Interviewer: What is the target, and where does the binder sit on it?

Designer: It is a DUF1828 domain-containing protein from Pseudomonas, possibly just one domain of it. An 89-residue minibinder covers a site made of strands bearing aromatic side chains, loops carrying charges and a helix with a hydrophobic face. All structures and outcomes here come from computational prediction, not measurement.

Interviewer: The target sequence is: MDNISCNDFFERSGWHCQTIETGSRIATYISTPFTLRGGKSLDFYLFAEAGNLEFTDDGITLFALRSLGYPLGDKRNWRSLENIAIRHGFSLSDAGAFETVFIESELSIWGAKILRLFSSIATWEEDRFSEGDTDFSLTQEVELMLRAKDPTRHLDRNVLINVGGTGTHFDFLWGSTYVDSVTPTANAINARLRKALLVNKAEDPVDMLFIVDDRDKPTKADEEIAVLGDLAPTIRITDFEQFFSPGTH

The starting binder is: MKKIESEKIKEKIEELGYDPKDVTVDVLKELLDANPDLSLVEVVNFLKHYRLENGVSEELVEQYAEYLKEKFKLDEDEKQEVIHRITRF

This is the structural model for those sequences.
Amino acid sequence: MDNISCNDFFERSGWHCQTIETGSRIATYISTPFTLRGGKSLDFYLFAEAGNLEFTDDGITLFALRSLGYPLGDKRNWRSLENIAIRHGFSLSDAGAFETVFIESELSIWGAKILRLFSSIATWEEDRFSEGDTDFSLTQEVELMLRAKDPTRHLDRNVLINVGGTGTHFDFLWGSTYVDSVTPTANAINARLRKALLVNKAEDPVDMLFIVDDRDKPTKADEEIAVLGDLAPTIRITDFEQFFSPGTH
Amino acid sequence: MKKIESEKIKEKIEELGYDPKDVTVDVLKELLDANPDLSLVEVVNFLKHYRLENGVSEELVEQYAEYLKEKFKLDEDEKQEVIHRITRF
């Protein structure tokens, strides 16, 4: 019985795969371009069995979400993820694994279903993260700027801390400073004002830095920076951009 | 071409001067000391693939998990979750 070739469907779509030998079975491990907010890719295994393929993510997606601070230790909180799985033809096991079995000749159909599953999981995470107009594109730009500014400084992404019993998310931990990238909208700024107040009142407050995107509406951004700056260090993204030109010369 | 996360960790082990086919607890300690940005999930996933490729004794898995418990400040239930994730399949 031959296994799935890594170089067929998945590699041509930009998915990376690797054959992994177990003691008794051969798994095809596939790493997808979909990521969680912490940068962990959404990955899965395929095992060939008598003309069928057994799909599992081995529970790593839920484990990664729990490690990011989502309250998924309680199975009652799995219902929306379980509904996503069922909608696309998968199940969510008691061990927290997304699973299904399908006929090997239907791999292209199931490839599309896997794509929809992982896209829906990423949307699920984004919806739960949107406690104020967070812009994934802005966050990715700021990450590049922070790494370029100091390539040797420690940088964690998508950091969750517990402040007064409430999970509080920051885009980065940069050295010892918690950093958010912020669009200058009322919703995004107000969310950061509430966050800064909560952190400042904590028994053990942390150092914060807000980076506000002043590129589209510089006057509005300056007004919001003045307000937010009363609670925590706040700077304009253009103060970092001197190393980046949008578009190349 | 983007490398799979476990291959990136193997490269980091090689950069430290160690054989990525012989990952002791001391090698793991040095890896994490040199790479403080590695998350628990990335390390656990690497150790799972390492075990699948090379085989690992139950004692060594326990040693990995005990170190990770200390490093990442896990409770005993979380340590058992780590062991479970490394040893699945």
């Amino acid at each position: 019985m031959d296994n799935i070739s890594c170089n067929d469907f998945f590699e041509r779509s930009g998915w990376h795969c690797q054959t992994i030998e177990t003691g008794s079975r051969i798994a095809t491990y596939i790493s997808t371009p979909f990521t969680l907010r912490g940068g962990k890719s959404l990955d899965f295994y395929l095992f060939a069995e008598a003309g069928n393929l057994e799909f599992t993510d081995d529970g790593i997606t839920l484990f990664a979400l729990r490690s990011l601070g989502y309250p998924l230790g309680d199975k009652r909180n799995w219902r929306s993820l379980e509904n996503i799985a069922i909608r696309h033809g998968f199940s969510l096991s008691d061990a927290g694994a997304f699973e299904t079995v399908f006929i090997e000749s239907e791999l292209s159909i199931w490839g599309a279903k896997i794509l929809r599953l992982f896209s829906s999981i990423a949307t699920w995470e984004e919806d739960r993260f949107s406690e104020g107009d967070t812009d994934f594109s802005l966050t990715q730009e700021v990450e590049l700027m922070l790494r370029a500014k100091d390539p040797t400084r420690h940088l964690d992404r998508n950091v969750l801390i517990n402040v007064g019993g409430t999970g509080t998310h920051f885009d980065f931990l940069w050295g010892s400073t918690y950093v958010d990238s912020v669009t200058p909208t009322a919703n995004a700024i107000n969310a950061r004002l509430r966050k800064a107040l909560l952190v400042n009142k904590a028994e053990d407050p942390v150092d914060m830095l807000f980076i506000v995107d002043d590129r589209d509406k510089p006057t509005k951004a300056d007004e919001e920076i003045a307000v937010l700056g009363d609670l925590a260090p706040t700077i304009r993204i253009t103060d970092f951009e001197q190393f980046f030109s949008p578009g190349t010369h | 071409m983007k490398k799979i996360e476990s291959e990136k960790i193997k490269e980091k082990i090689e950069e430290l001067g160690y054989d990525p086919k012989d990952v002791t607890v001391d090698v793991l300690k040095e890896l994490l000391d040199a790479n403080p940005d590695l998350s628990l999930v990335e390390v656990v996933n690497f150790l799972k693939h390492y075990r699948l490729e090379n085989g690992v004794s139950e004692e060594l898995v326990e040693q990995y998990a005990e170190y990770l418990k200390e490093k990442f400040k896990l409770d005993e239930d979380e340590k058992q979750e780590v062991i479970h994730r490394i040893t699945r399949f």

What happens with Arg85His, in the binder's fifth helix?

Designer: The swap is predicted to be tolerated, with no gain, so it is not kept. Histidine still rests against target Gly59 and Phe63 but loses arginine's hydrogen bonds to the backbone of Asp58 and Ala95. Those bonds appear dispensable.

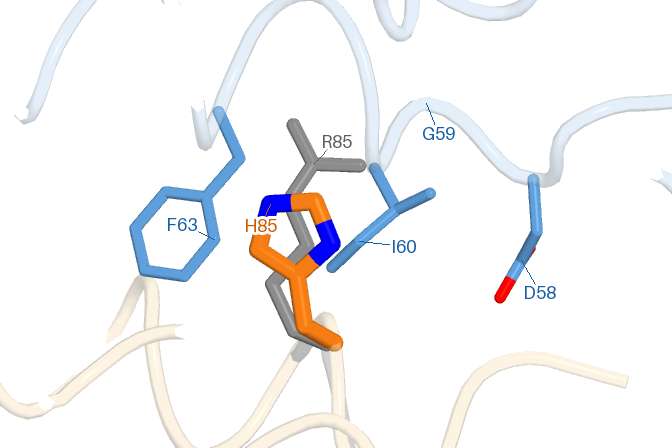
Arg85His near target Asp58, Gly59 and Phe63, with the old binder laid onto the new pose, the old side chain gray, the new orange and target residues blue. Each close-up shows one of several predicted models, with close polar atoms joined by dashes; the discussion ignores those that don't recur across predictions.

Interviewer: And Phe89His, at the binder's tail end?

Designer: That is predicted to be severely damaging. Phenylalanine lies against target Tyr45, Phe47 and Asp58, whereas with histidine the binder cannot be placed reliably. A smaller, more polar ring probably suits this aromatic patch poorly.

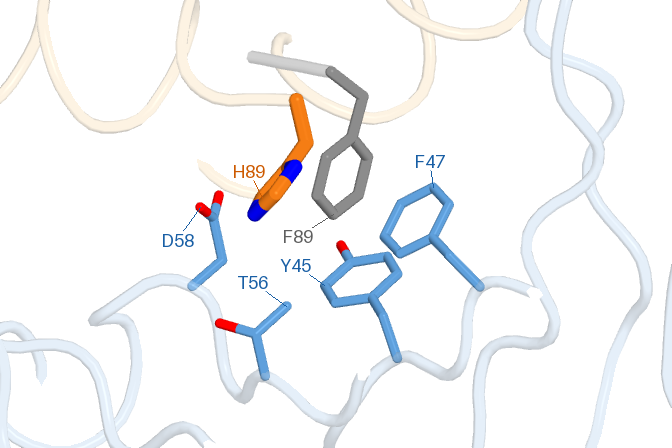
Phe89His beside target Tyr45, Phe47, Thr56 and Asp58.

Interviewer: What about Lys48Tyr, in the binder's third helix?

Designer: It too is predicted to be highly damaging. Lysine leans on target Tyr45 and forms a salt bridge with Asp58. The tyrosine design has no dependable pose to inspect, but lost positive charge and added bulk are both plausible causes.

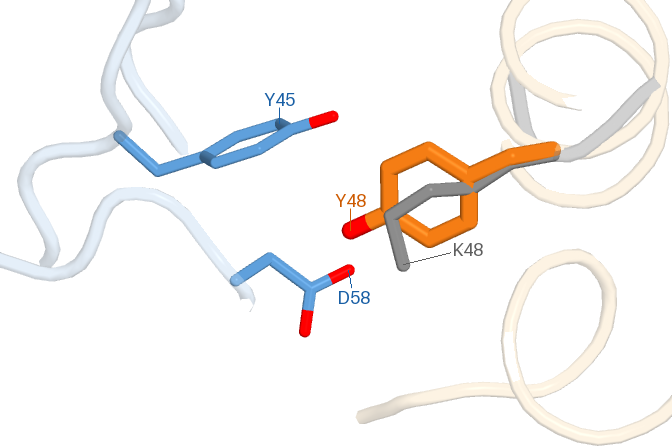
Lys48Tyr laid onto the earlier design's pose, with target Tyr45 and Asp58.

Interviewer: Suppose His49Met in helix three comes with Glu81Met in helix five?

Designer: Together they are predicted to be damaging. Met49 still touches target Ile20 and Tyr29 but cannot make histidine's hydrogen bond to Tyr45. Met81 keeps target Phe63 and adds Arg66. Elsewhere, binder Arg88 gains a salt bridge to target Glu99, and binder Lys2 loses its backbone hydrogen bond to target His16. The lost bonds may matter, though neither swap can be blamed alone.

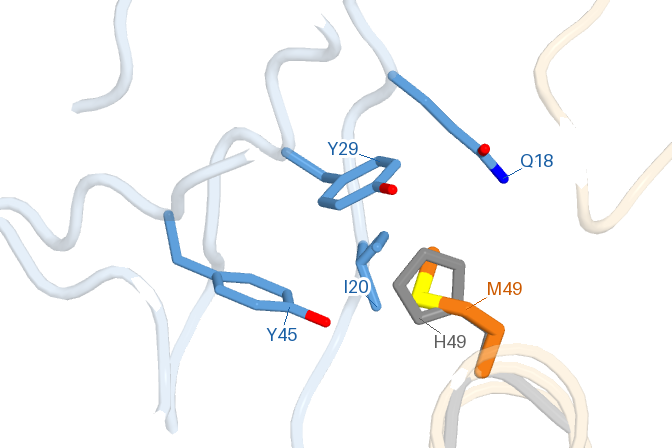
His49Met among target Ile20, Tyr29 and Tyr45, with the old binder laid onto the new pose.

Interviewer: How does Glu7Gln, in the binder's first helix, fare?

Designer: It is predicted to be neutral. Glutamate only grazes target Gln18, and glutamine finds no lasting partner, so the charge seems to contribute little. Binder Ile4 also slips away from Gln18 without evident cost.

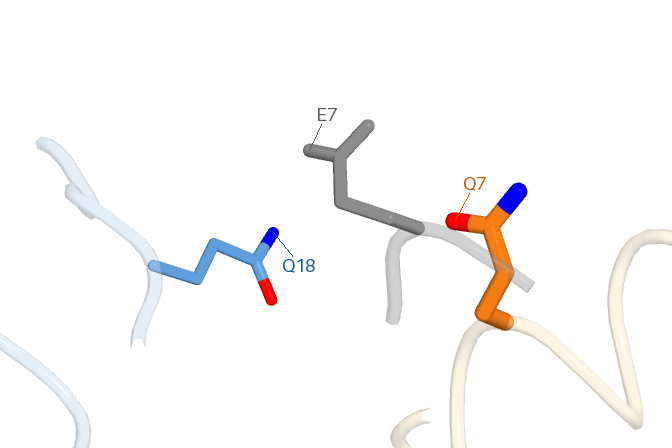
Glu7Gln beside target Gln18.

Interviewer: Back in helix five, what does Arg85Phe do?

Designer: This design is predicted to be tolerated, without improving anything. The ring settles against target Gly59, Ile60 and Phe63, giving up arginine's hydrogen bonds. Arginine, histidine and phenylalanine all cover Phe63, which may be this position's main job.

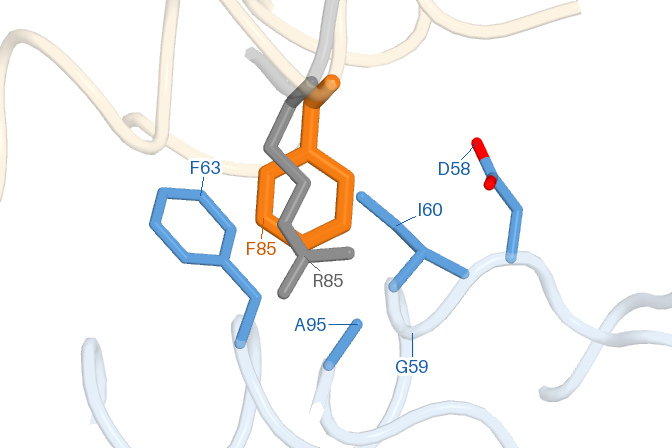
Arg85Phe with target Asp58, Gly59, Ile60, Phe63 and Ala95.

Interviewer: And Pro36Lys, in a binder loop?

Designer: The prediction is essentially no change. Proline has no stable contact with the target, and lysine merely brushes target Asp204, probably too lightly for the opposite charges to help.

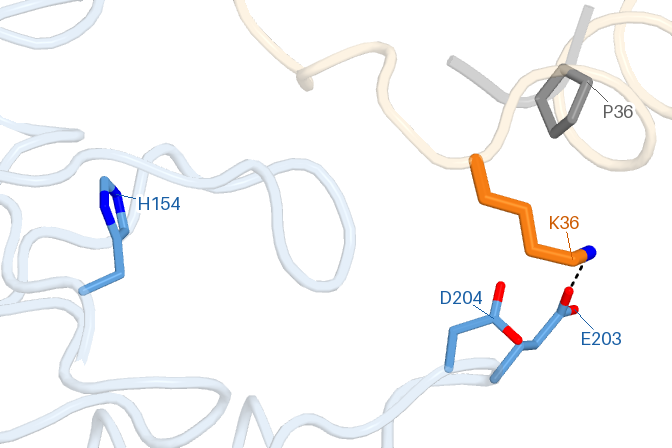
Pro36Lys near target His154, Glu203 and Asp204.

Interviewer: What about Ile4Leu with Glu5Asp, where the binder's opening loop meets helix one?

Designer: The pair is predicted to be tolerated, leaving the start as the best design so far. Leucine retains target His16, Gln18 and Tyr29 but drops Cys17. The shorter aspartate keeps the salt bridge to target Lys40 while losing the packing there and the hydrogen bonds to Ser41. It also escapes the like charge of target Asp43, so losses and gains may cancel.

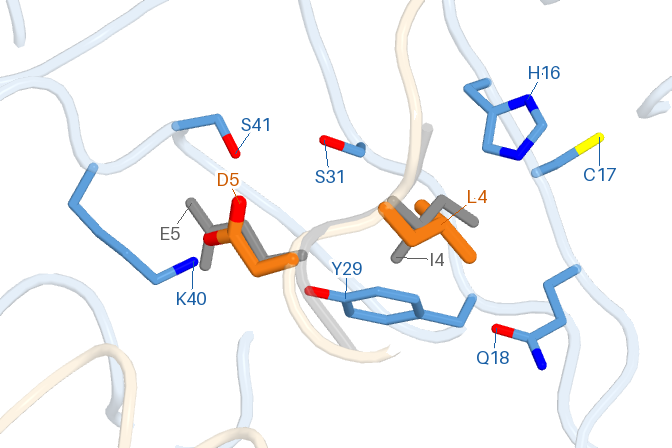
Ile4Leu and Glu5Asp with target His16, Gln18, Tyr29, Lys40 and Ser41.

Interviewer: What comes of Lys2His in the opening loop, together with Glu81Asp in helix five?

Designer: This combination is predicted to be advantageous, and both swaps carry forward. Position 2 leaves target His16 to lie against Ser31 and Thr32, hydrogen bonding to Ser31. Asp81 scarcely reaches target Phe63, which glutamate rested on, and binder Arg85 loses its contacts with target Asp58 and Gly59. The histidine's new foothold is a tempting explanation, but neither swap appears alone.

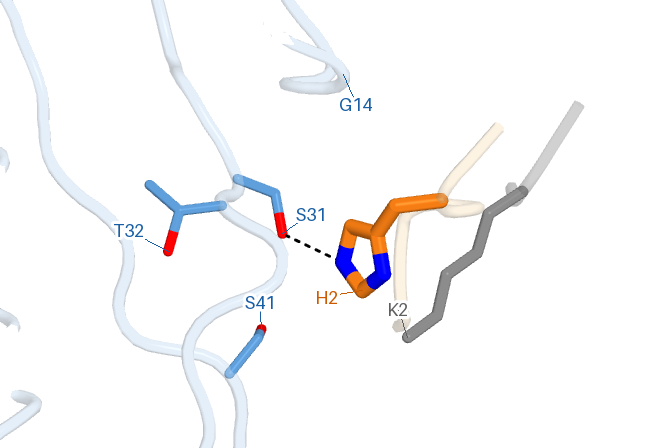
Lys2His near target Gly14, Ser31 and Thr32, with the old binder laid onto the new pose.

Interviewer: On that background, how about Glu7Lys in helix one and Arg88Val in the tail?

Designer: They are predicted to be damaging. Arg88 holds target Asp58 through packing, a salt bridge and a hydrogen bond to its backbone, while valine hardly reaches it. Position 7 goes from no regular partner to skimming target His16. New contacts from binder Asp81 and Arg85 do not compensate. Losing Arg88 is the likelier cause, though it is not isolated.

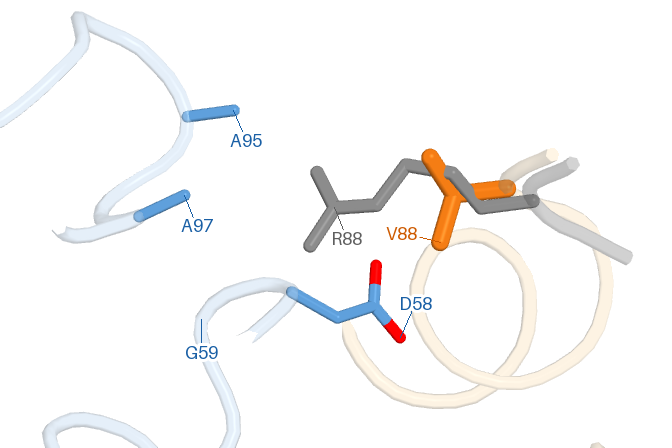
Arg88Val beside target Asp58, Gly59, Ala95 and Ala97.

Interviewer: And Glu5Asp again, now with Val41Leu in helix three?

Designer: The predicted effect is damaging. Leucine meets the same target residues as valine: Lys40, Ile60, Phe63 and Ala64. Asp5 again keeps only its salt bridge to target Lys40, while binder Asp81 gains one to target Arg66. Since Glu5Asp is tolerated in another pairing, suspicion falls on leucine's bulk, but the backgrounds differ.

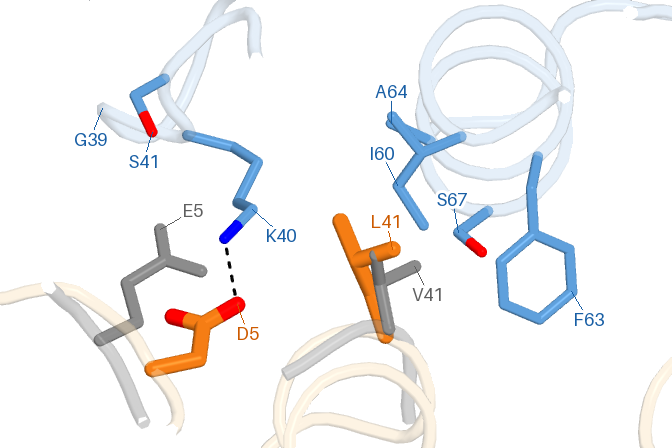
Val41Leu and Glu5Asp with target Lys40, Ser41, Ile60, Phe63 and Ala64.

Interviewer: What does the loop swap Asp37Glu do?

Designer: It is predicted to be neutral and is not retained. Aspartate makes no persistent contact, and the longer glutamate only just reaches target Arg157, suggesting a peripheral position.

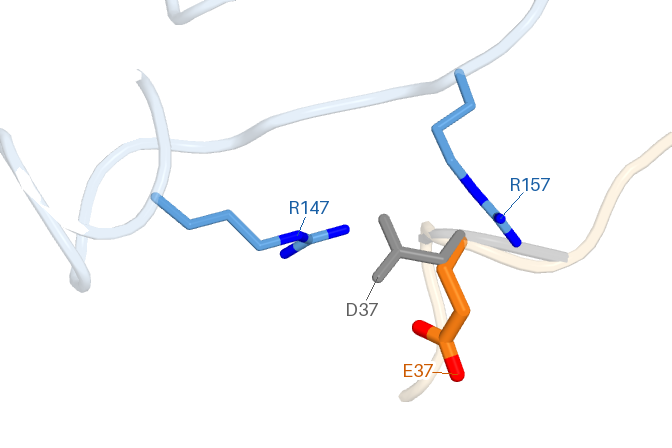
Asp37Glu near target Arg147 and Arg157, with the old binder laid onto the new pose.

Interviewer: How about Ile4Ser, in the opening loop?

Designer: Serine is predicted to be advantageous, giving a new best design so far. Isoleucine touches target His16, Gln18 and Tyr29, and serine keeps only His16. Binder Glu7 now settles against His16 too, while binder Phe89 loses target Thr56. A smaller residue may let this end seat better, but the contacts do not clearly explain the gain.

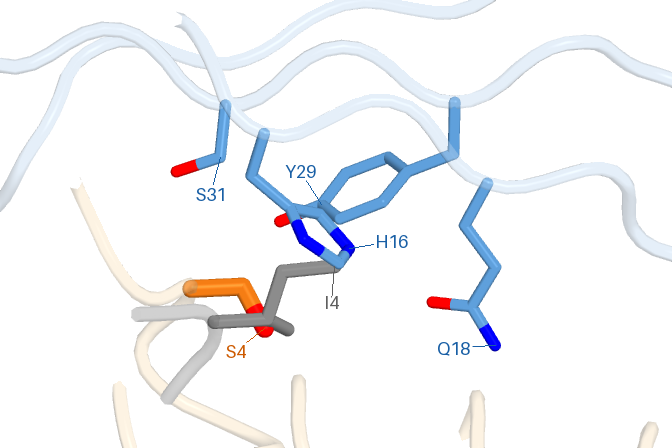
Ile4Ser with target His16, Gln18, Tyr29 and Ser31.

Interviewer: And Phe89Pro, in the tail?

Designer: That swap is predicted to be very damaging. Phenylalanine spans target Thr22, Tyr45, Phe47 and Asp58, whereas proline manages only a glancing touch on Thr22. Its compact ring presumably leaves the aromatic patch uncovered, and it may also constrain the backbone.

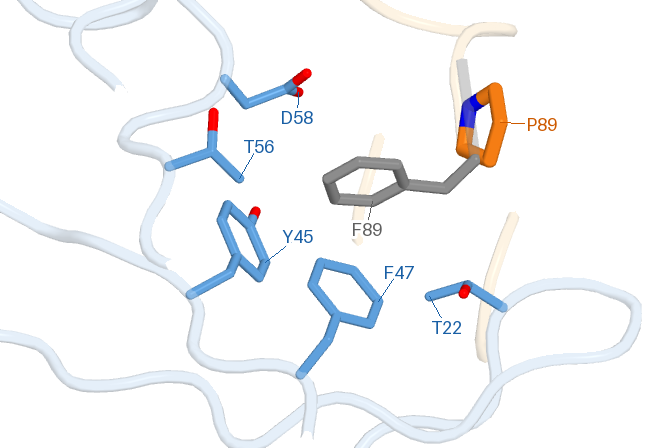
Phe89Pro beside target Thr22, Tyr45, Phe47 and Asp58.

Interviewer: What happens with Val41Ile alone, in helix three?

Designer: It is predicted to be strongly damaging, despite adding just one carbon. Isoleucine keeps target Lys40, Phe63 and Ala64 but trades Ile60 for Ser67, and binder Leu40 comes off Phe63. New polar contacts from binder Lys48, Asp81 and Arg85 do not rescue it. Alongside the leucine design, this suggests a space that fits valine and little more.

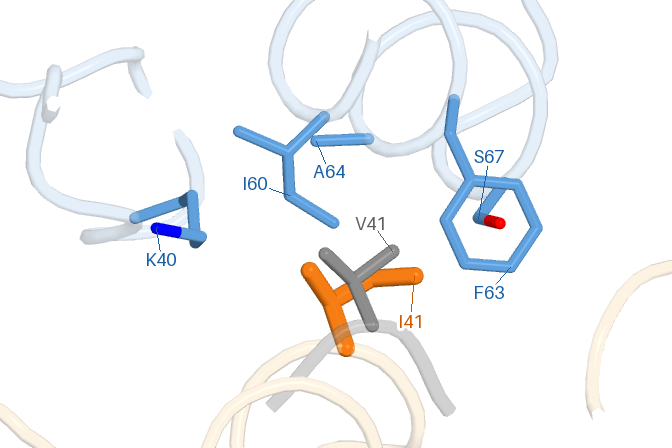
Val41Ile among target Lys40, Ile60, Phe63, Ala64 and Ser67.

Interviewer: One turn along that helix, what about Asn45Gln?

Designer: Glutamine is predicted to be advantageous and is carried forward. It preserves asparagine's contact with target Ile60 and adds hydrogen bonds to Lys40 and Asp43, probably because the extra carbon brings its amide within reach. Binder Glu5 also gains packing against target Ser41, and binder Phe89 regains target Thr56.

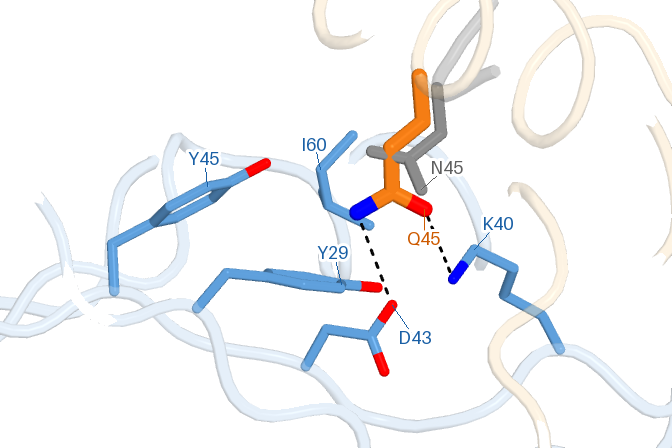
Asn45Gln with target Lys40, Asp43, Tyr45 and Ile60.

Interviewer: And Val56Ala, in a binder loop?

Designer: It is predicted to be tolerated, and the best design so far stands. Neither side chain engages the target consistently, which probably explains the indifference.

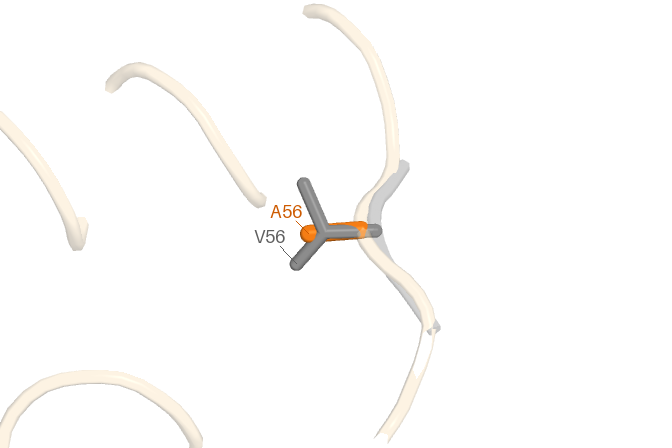
Val56Ala, with the old binder laid onto the new pose and no target residue near enough to draw.

Interviewer: How does Phe89Leu fare in the tail?

Designer: Leucine is predicted to be damaging. It keeps target Thr22, Tyr45, Phe47 and Asp58 but loses Thr56. The setback is milder than with histidine or proline, suggesting that hydrophobic bulk does part of the job and a large, nonpolar aromatic ring does it better.

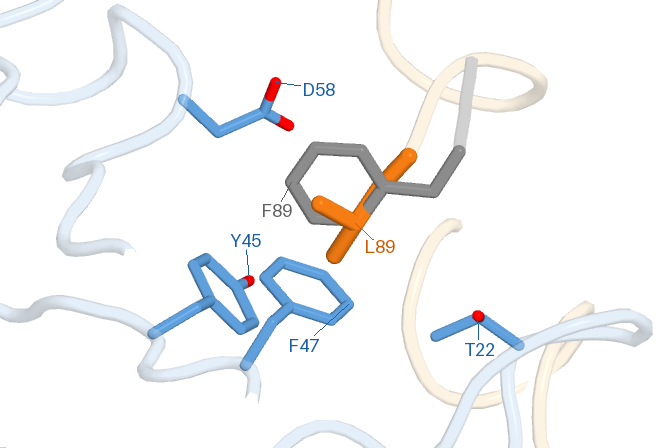
Phe89Leu with target Thr22, Tyr45, Phe47 and Asp58, the old binder laid onto the new pose.

Interviewer: Which design is best overall?

Designer: The one carrying Lys2His, Ile4Ser, Asn45Gln and Glu81Asp. It is predicted to be far better than the start, with a confidently modelled interface. Its sequence is: MHKSESEKIKEKIEELGYDPKDVTVDVLKELLDANPDLSLVEVVQFLKHYRLENGVSEELVEQYAEYLKEKFKLDEDEKQDVIHRITRF

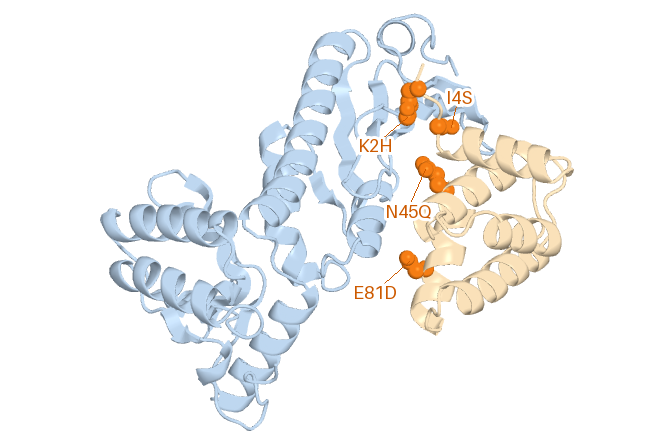
The whole final complex, with the target pale blue, the binder pale orange and side chains that differ from the start as orange spheres.

Interviewer: So what does this target want from a binder?

Designer: The predictions favor closely fitted hydrophobic contacts in two places. Binder Phe89 covers target Tyr45 and Phe47, while binder Val41, with Leu40 and Val44, meets the helix around target Phe63. They also favor positive side chains at binder positions 48 and 88, facing target Asp58, and glutamine at 45, reaching target Lys40 and Asp43.

In the opening loop, a small serine is favored at position 4. Binder His2, bonding to target Ser31, and binder His49, bonding to target Tyr45, look useful, although their evidence, like that for Arg88, comes from paired swaps. Binder positions 7, 36, 37, 56 and 85 accept the single swaps tried. The predictions argue against enlarging Val41, putting a smaller or more polar residue in place of Phe89, or removing the positive charges beside target Asp58.